# Editing an antibody Fv against a Marinomonas STAS domain protein

A lone arginine, set in a loop just beyond an acidic helix, distinguished the binding site on the target, a STAS domain-containing protein from Marinomonas. All structures and binding changes described here were computed, not measured.

Target sequence: MEKSMSEMCHWKAPTTLTIYEVSELPDVLSDIATRGDAWSMDLADLSEIDSCGCQLLMLIRHAATLSAKSLEFINVDTALRQQLSLFGADTIFESALPQAESPKQMTI

Starting antibody Fv: VH: EVQLVESGGGLVKPGGSLKLSCAASGFTFSDHTMSWVRQSPEKRLEWVAEVSADGSNKYYPDTLTGRFTISRDNAKNTLYLEMTSLRSEDTAMYYCASNRSRHNYWGQGTLVTVSA VL: DIVMTQSPSSLAVSVGEKVTMSCRSSQSLYFFLFDIDLLAWFQQKPGQSPKMLIYWATNRHSGVPDRFTGSGSGTDFTLTISSVQAEDLAVYYCKQKYGNPTFGGGTKLEIK

Computed backbone of the complex, before any changes:
């Protein structure tokens, strides 16, 4: 049975996502993450990211999976994909994985 | 100096409409989720609307959905609340506020009185 | 909606006394992504708009004196004023933002 995606929440990443920007994000991301069934995360403006920013994006992907929410990263250019690959974070773009036996889901 | 200045309040009859404005200065308005919060004569605080920094997400309590519309114009650094089908229980001081914790700002409020 | 319950509804104390007030939520306010509780405390002095004192349950907002301390987690939260000053005359509200925000009914603090 396909679940409705009628409550999509949007976030647009800043130009720089590093240790300095991450400290300001809990309010913005909590507004989105505690509402809706789907997250759309727009990376069009993001041009500079460090390992802290990459870890955040990976945690967001993980949180969506554990809470059974759909997640889409959009407007990801080639240069950003290459930066993410250098940190091992390019897995955030993978589609939802089918599972034959699911572990117990965590509620957020 | 950060300022949020609400305007557009006043006396209106039940069933009427008002549009509130909030002029922002002294901070980067387009970086802030903004909200409207009202305070009843009994001093209860109630959140009534929220809009994300770029305007893409809008939220309302179920009891106000369809009657209140939040909007923003980032080029003018202005937040709006359009209220329709007003009732006596909508009588309150209406505050414009940023929703960010580390940069939390409130205006002084504009009074809306709904009375026959 | 998450119901926020504050107690006591009012109290009166002398300057220099310690004050505690409580706030309980009907659901956990824990946000695991950042390991924070989405609870804030606000002070509203007579004739003024609310002012944030505490965010994420325990962090003081800029300019807030050290005598104000937020504590607790999950569903039970406390605001403590270690040595009350005359200017602390206000109503204190807790607010959650785990989803659509809701406020507690307030605790009125009077100075004898």
């Amino acid at each position: 049975m396909e679940k409705s995606m009628s409550e999509m929440c949007h976030w647009k990443a800043p130009t720089t996502l590093t240790i300095y920007e991450v400290s300001e994000l809990p309010d913005v991301l909590s507004d989105i993450a505690t509402r809706g069934d789907a997250w759309s995360m727009d990376l069009a403006d993001l041009s500079e990211i460090d390992s802290c920013g990459c870890q955040l994006l990976m945690l967001i992907r993980h949180a969506a999976t554990l809470s059974a929410k759909s997640l889409e990263f959009i407007n990801v250019d080639t240069a950003l994909r290459q930066q993410l690959s250098l940190f091992g974070a390019d897995t955030i773009f993978e589609s939802a994985l089918p599972q034959a036996e699911s572990p117990k889901q965590m509620t957020i | 100096e950060v300022q949020l200045v609400e305007s557009g309040g006043g006396l209106v009859k039940p069933g009427g409409s008002l549009k509130l404005s909030c002029a922002a200065s002294g901070f980067t308005f387009s970086d802030h989720t903004m909200s409207w919060v009202r305070q009843s004569p009994e001093k209860r605080l109630e959140w009534v609307a929220e809009v994300s920094a770029d305007g893409s997400n809008k939220y309302y309590p179920d009891t106000l959905t369809g009657r209140f519309t939040i909007s923003r114009d980032n080029a003018k650094n202005t937040l709006y609340l359009e209220m329709t089908s007003l009732r006596s229980e909508d009588t309150a001081m209406y505050y414009c506020a940023s929703n960010r914790s580390r940069h939390n700002y409130w205006g002084q409020g504009t009074l809306v009185t709904v009375s026959a | 909606d998450i119901v926020m319950t504050q107690s006591p509804s009012s109290l009166a104390v002398s300057v220099g006394e310690k004050v505690t007030m409580s706030c309980r939520s009907s659901q956990s306010l824990y946000f695991f992504l950042f390991d924070i509780d989405l609870l804030a405390w606000f002070q509203q002095k007579p004739g003024q708009s609310p002012k944030m004192l505490i965010y994420w349950a325990t962090n003081r907002h800029s300019g807030v004196p050290d005598r104000f301390t937020g504590s607790g987690s999950g569903t039970d939260f406390t605001l403590t004023i270690s040595s009350v000053q005359a200017e602390d005359l206000a109503v204190y509200y807790c607010k959650q933002k785990y989803g659509n925000p809701t406020f507690g009914g307030g605790t009125k603090l009077e100075i004898k």

Numbering is sequential along each chain. Binder residues are marked heavy or light, and all others belong to the target. Each mutant was built on and compared with the running best, initially the starting design.

## Heavy Glu50 to Ile and heavy Arg102 to Leu

With both edits, the complex was predicted to stay about as stable as before, and neither was kept. Heavy Ile50 gave up a salt bridge to Arg35 but removed a negative charge near Asp31. Heavy Leu102 traded a hydrogen bond to the Ser23 backbone for packing on Glu24 and Asp27 and a bond from its own backbone to Asp27. Gains and losses may have cancelled.

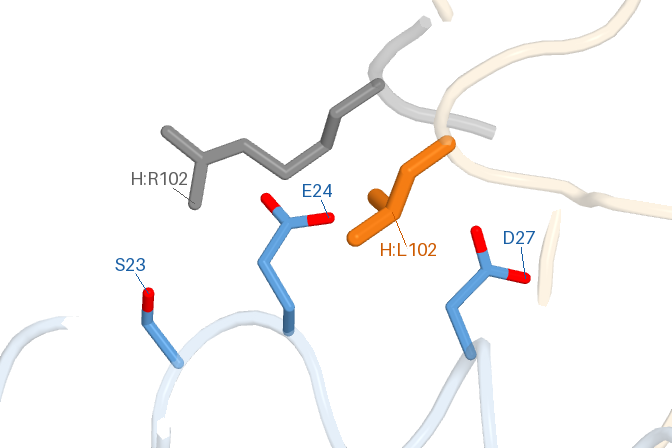
Heavy Arg102 to Leu near Ser23, Glu24 and Asp27, with the old side chain gray, the new one orange and target residues blue. In every panel, a dashed line is a polar contact in that particular model; the text follows the consensus of the predictions, so the two can differ.

## Heavy Tyr59 to Trp and heavy Arg100 to Trp

In this mutant, the binder's modelled hold on the target was stronger, making it the running best. In CDR-H2, heavy Tyr59 had rested only on Arg35, whereas the broader indole also covered Cys9 and Asp31. In CDR-H3, heavy Trp100 replaced a salt bridge to Glu24 with packing against Asp27 and Val28. Greater buried surface probably helped, although this comparison could not separate the edits.

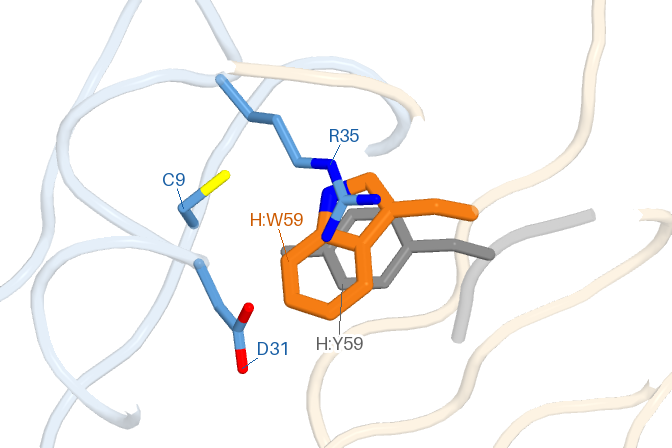
Heavy Tyr59 to Trp beside Cys9, Asp31 and Arg35.

## Light Ser28 to Arg and light Asn100 to Thr

This mutant was predicted to lose affinity and was discarded. Light position 28 made no steady contact with either side chain. Light Asn100, in CDR-L3, had hydrogen-bonded to Arg35, a bond the shorter threonine did not retain. That loss was a plausible cause, but was not tested alone.

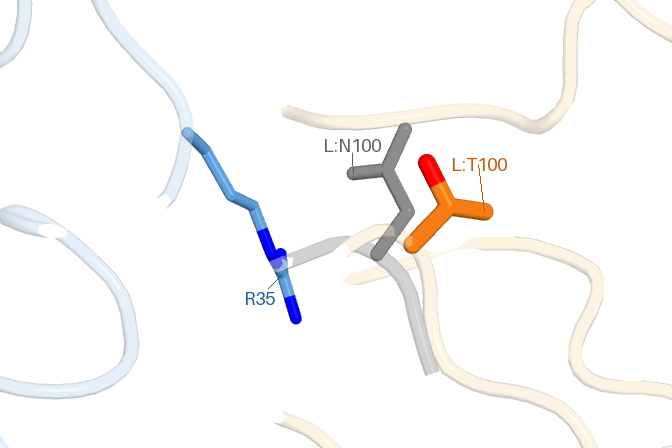
Light Asn100 to Thr beside Arg35.

## Heavy Trp59 to Gly

When heavy Trp59 became Gly, computed binding went down. Removing the side chain erased its packing on Cys9, Asp31 and Arg35, and light Asn100 also lost its bond to Arg35. The ring may therefore have steadied the arginine for other partners.

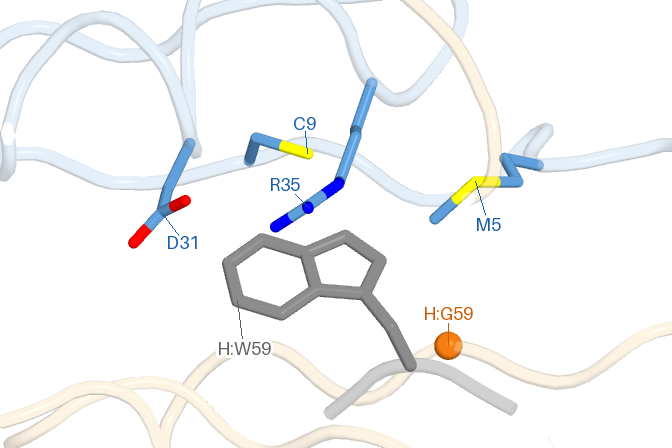
Heavy Trp59 to Gly with Met5, Cys9, Asp31 and Arg35.

## Heavy Trp59 to Tyr

Due to this reversion, the predicted interaction was undermined. Tyrosine reached only Arg35, and nearby heavy Asn57 stopped packing on Cys9 and His10. Because heavy Trp100 was still present, this mutant isolated the benefit of heavy Trp59, apparently a ring wide enough to span strand, helix and loop. The tryptophan stayed.

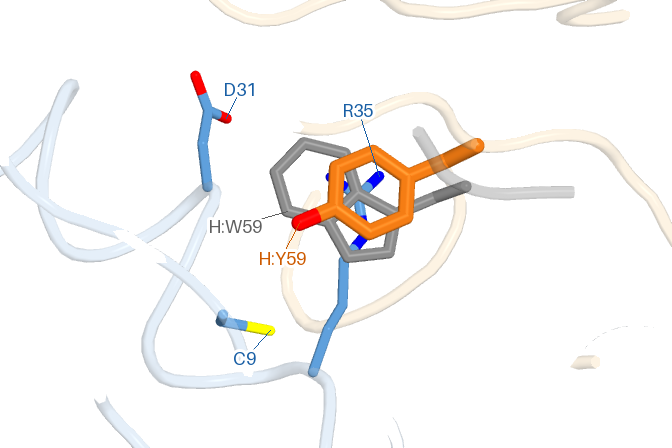
Heavy Trp59 to Tyr beside Cys9, Asp31 and Arg35.

## Heavy Asn57 to Val

Owing to this edit, the modelled complex weakened, so asparagine was retained. Heavy Asn57 had lain against Cys9 and His10 and hydrogen-bonded to the His10 backbone, while valine merely grazed Met8. The exposed strand backbone seemed to favor a polar partner.

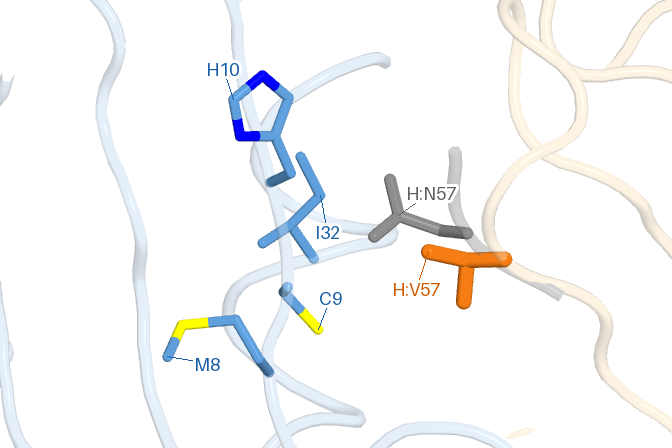
Heavy Asn57 to Val near Met8, Cys9, His10 and Ile32.

## Light Phe34 to Tyr

In the light Tyr34 mutant, the predicted hold was stronger, and it became the running best. The CDR-L1 phenylalanine had packed on Leu25, Pro26 and Leu29. Tyrosine kept these contacts, added Val22 and Leu56, and hydrogen-bonded to the Val22 backbone. The hydroxyl probably anchored the ring in this hydrophobic groove between helices.

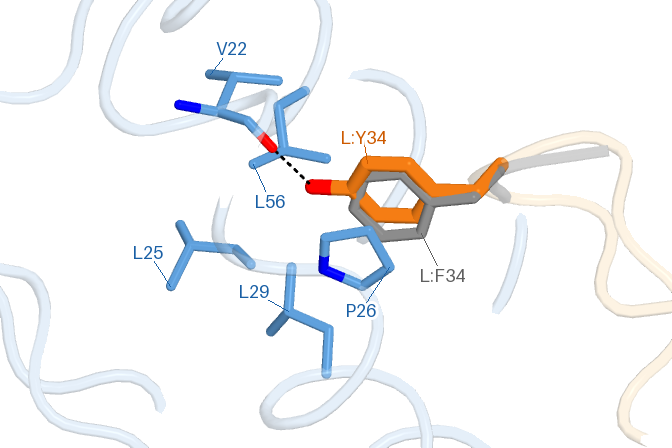
Light Phe34 to Tyr among Val22, Leu25, Pro26, Leu29 and Leu56.

## Light Leu33 to Ile

This mutant was expected to gain affinity and became the new running best. Light Leu33 had touched only Ile60 in the preceding design, whereas isoleucine also met Leu59 and Ala63. Neighboring light Phe32 gained contact with Ala63 too. Branching closer to the backbone appeared to fit this nonpolar helix face better.

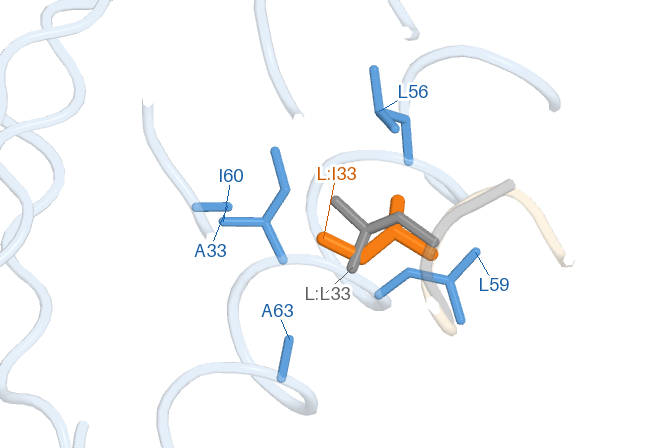
Light Leu33 to Ile near Ala33, Leu56, Leu59, Ile60 and Ala63.

## Light Tyr34 to Val

With valine at light position 34, predicted binding fell sharply, and the edit was dropped. Only the Pro26 contact survived, the bond to Val22 disappeared, and light Phe32 and light Ile33 both lost Leu59. Valine was presumably too short to fill the groove and support the adjacent loop residues.

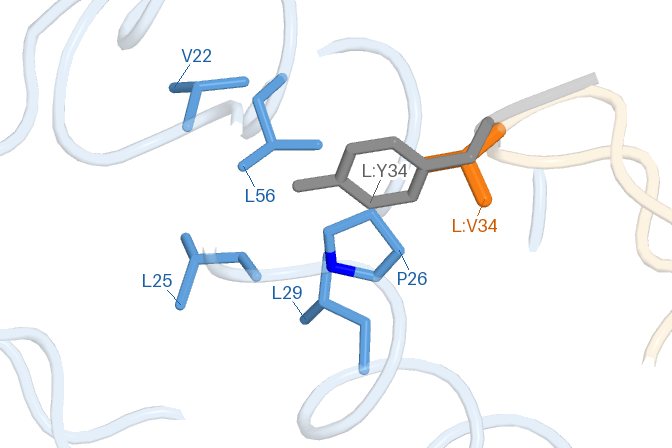
Light Tyr34 to Val among Val22, Leu25, Pro26, Leu29 and Leu56.

## Light Leu38 to Phe

This edit undermined the computed interaction and was not kept. Light Leu38 had packed on Ser30, and phenylalanine extended that contact to Pro26 and Asp27. New hydrogen bonds to Asp27 formed elsewhere, but heavy Thr33 lost its bond and packing with Asp31, and light Phe32 lost Leu59. The bulkier ring may have shifted the fit, although the contacts did not clearly explain the decline.

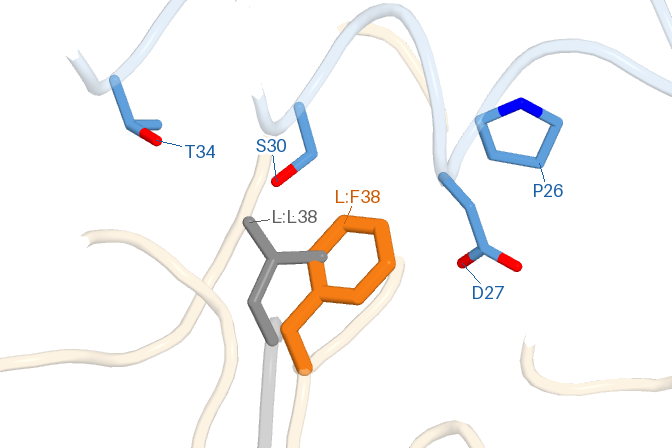
Light Leu38 to Phe near Pro26, Asp27, Ser30 and Thr34.

## Light Phe31 to Leu and light Tyr34 to Leu

Owing to these edits, the modelled complex weakened greatly, and both were rejected. Light Leu31 kept Ser30 and Ala33 but no longer reached Leu29 or Thr34. Light Leu34 held only Pro26 and Leu29, without the bond to Val22. Both leucines covered less surface than the rings they replaced, and either could have contributed.

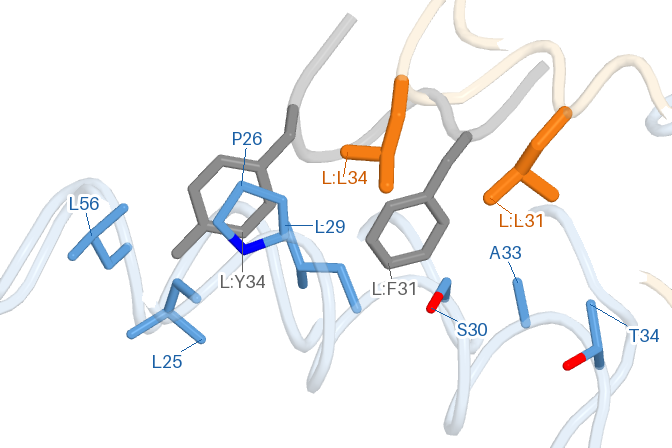
Light Tyr34 to Leu and light Phe31 to Leu with Leu25, Pro26, Leu29, Ser30, Ala33, Thr34 and Leu56.

## Light Phe32 to Gln and light Lys97 to Arg

In this mutant, the predicted hold was essentially unchanged, so the running best stood. Light Phe32 had covered Leu59, His62, Ala63 and Leu66, while glutamine only brushed His62 and Leu66. Light Arg97 preserved the lysine's salt bridges to Asp27 and Asp31 and added hydrogen bonds to Ser30 and the Asp27 backbone. These may have offset the lost packing, or both changes may have mattered little.

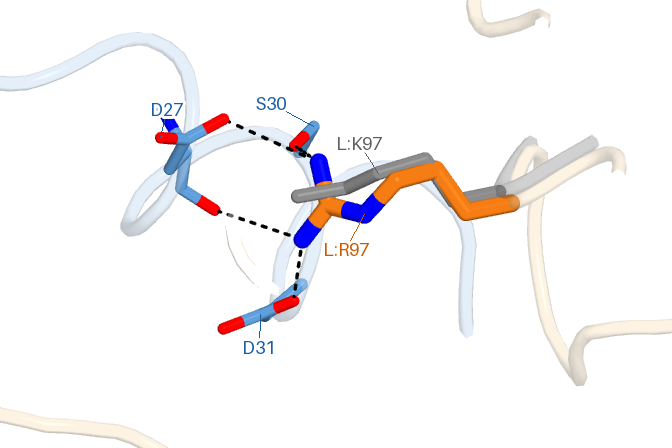
Light Lys97 to Arg beside Asp27, Ser30 and Asp31.

## Heavy Ser101 to Tyr and light Phe32 to Leu

This mutant was expected to keep roughly the affinity of the running best and did not replace it. Heavy Tyr101 lost the serine's side-chain hydrogen bond to Asp27 but kept the backbone one. Light Leu32 retained His62 and Ala63 while losing Leu59 and Leu66. Neither original side chain appeared essential.

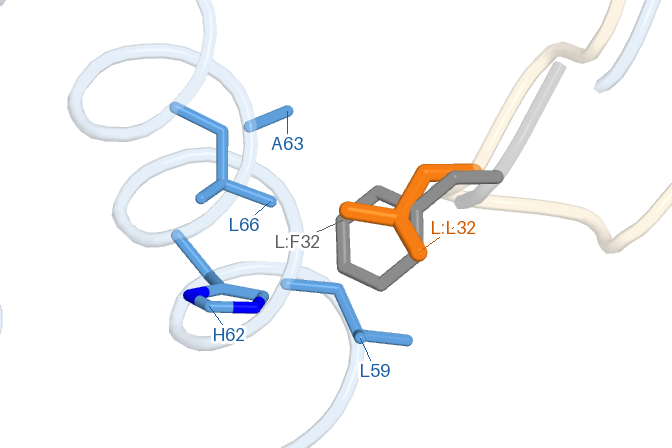
Light Phe32 to Leu against Leu59, His62, Ala63 and Leu66.

## Light Tyr34 to Phe and light Tyr98 to Leu

When both edits were made, computed binding dropped steeply, and the tyrosines were retained. Light Phe34 still occupied the groove but lost all contact with Val22, while light Phe32 and light Ile33 slipped off Leu59. Light Leu98 packed on Thr34 as its predecessor had. The missing anchor to Val22 was consistent with the earlier single edit, but a cost from light Leu98 could not be excluded.

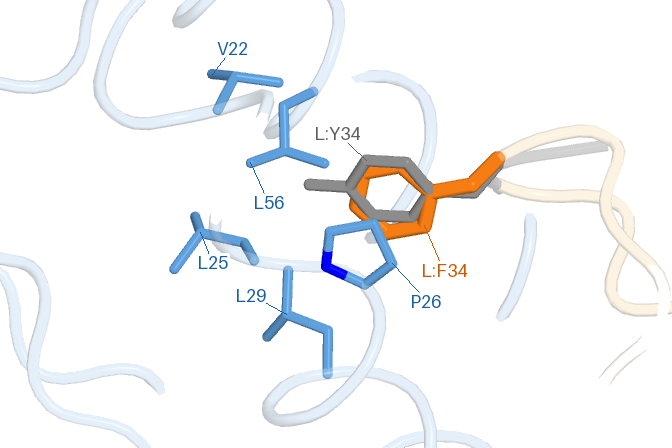
Light Tyr34 to Phe among Val22, Leu25, Pro26, Leu29 and Leu56.

## Light Tyr34 to Ile

Due to this edit, the predicted interaction was severely undermined, and it was discarded. Like valine, isoleucine touched only Pro26, and light Phe32 lost Leu59 and His62. Hydrophobicity alone seemed insufficient without the reach and hydroxyl of tyrosine.

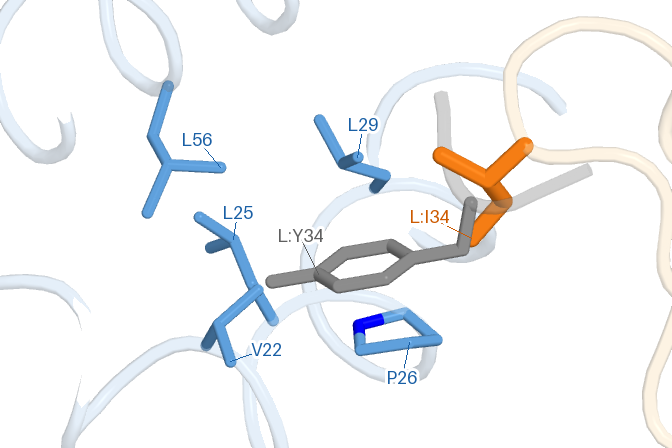
Light Tyr34 to Ile among Val22, Leu25, Pro26, Leu29 and Leu56.

## Overall best design

The best design carried heavy Tyr59 to Trp, heavy Arg100 to Trp, light Leu33 to Ile and light Phe34 to Tyr. It was predicted to bind far better than the starting design, with a confidently modelled interface.

Final sequence: VH: EVQLVESGGGLVKPGGSLKLSCAASGFTFSDHTMSWVRQSPEKRLEWVAEVSADGSNKWYPDTLTGRFTISRDNAKNTLYLEMTSLRSEDTAMYYCASNWSRHNYWGQGTLVTVSA VL: DIVMTQSPSSLAVSVGEKVTMSCRSSQSLYFFIYDIDLLAWFQQKPGQSPKMLIYWATNRHSGVPDRFTGSGSGTDFTLTISSVQAEDLAVYYCKQKYGNPTFGGGTKLEIK

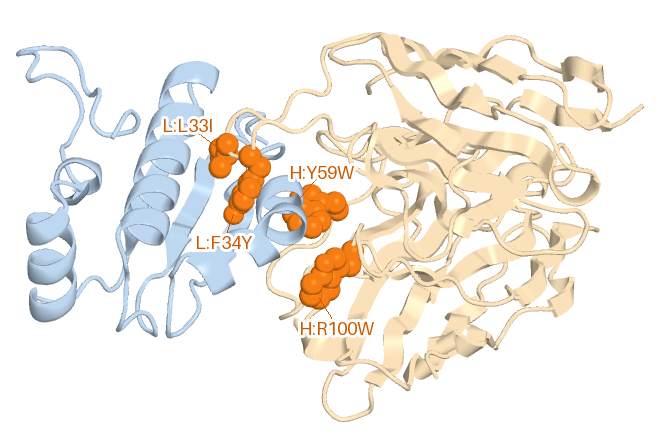
The whole final complex, with the target pale blue, the binder pale orange and side chains that differ from the start as orange spheres.

## What the predictions favored

The predictions favored tyrosine at light 34, filling the groove from Val22 to Leu56 and bonding to the Val22 backbone. Beside it, they favored isoleucine at light 33, against Leu59, Ile60 and Ala63. On the heavy chain, they preferred tryptophan at 59 across Cys9, Asp31 and Arg35, and asparagine at 57 for the His10 backbone.

The best model also placed a positive charge at light 97 between Asp27 and Asp31, light Asn100 on Arg35, light Phe31 over Leu29 and heavy Trp100 on Asp27, although none was tested alone. Light 32 and heavy 101 appeared more tolerant, at least in paired edits.

The predictions disfavored aliphatic side chains at light 34 most strongly. They also argued against a smaller residue at heavy 59, valine at heavy 57 and the added bulk of phenylalanine at light 38.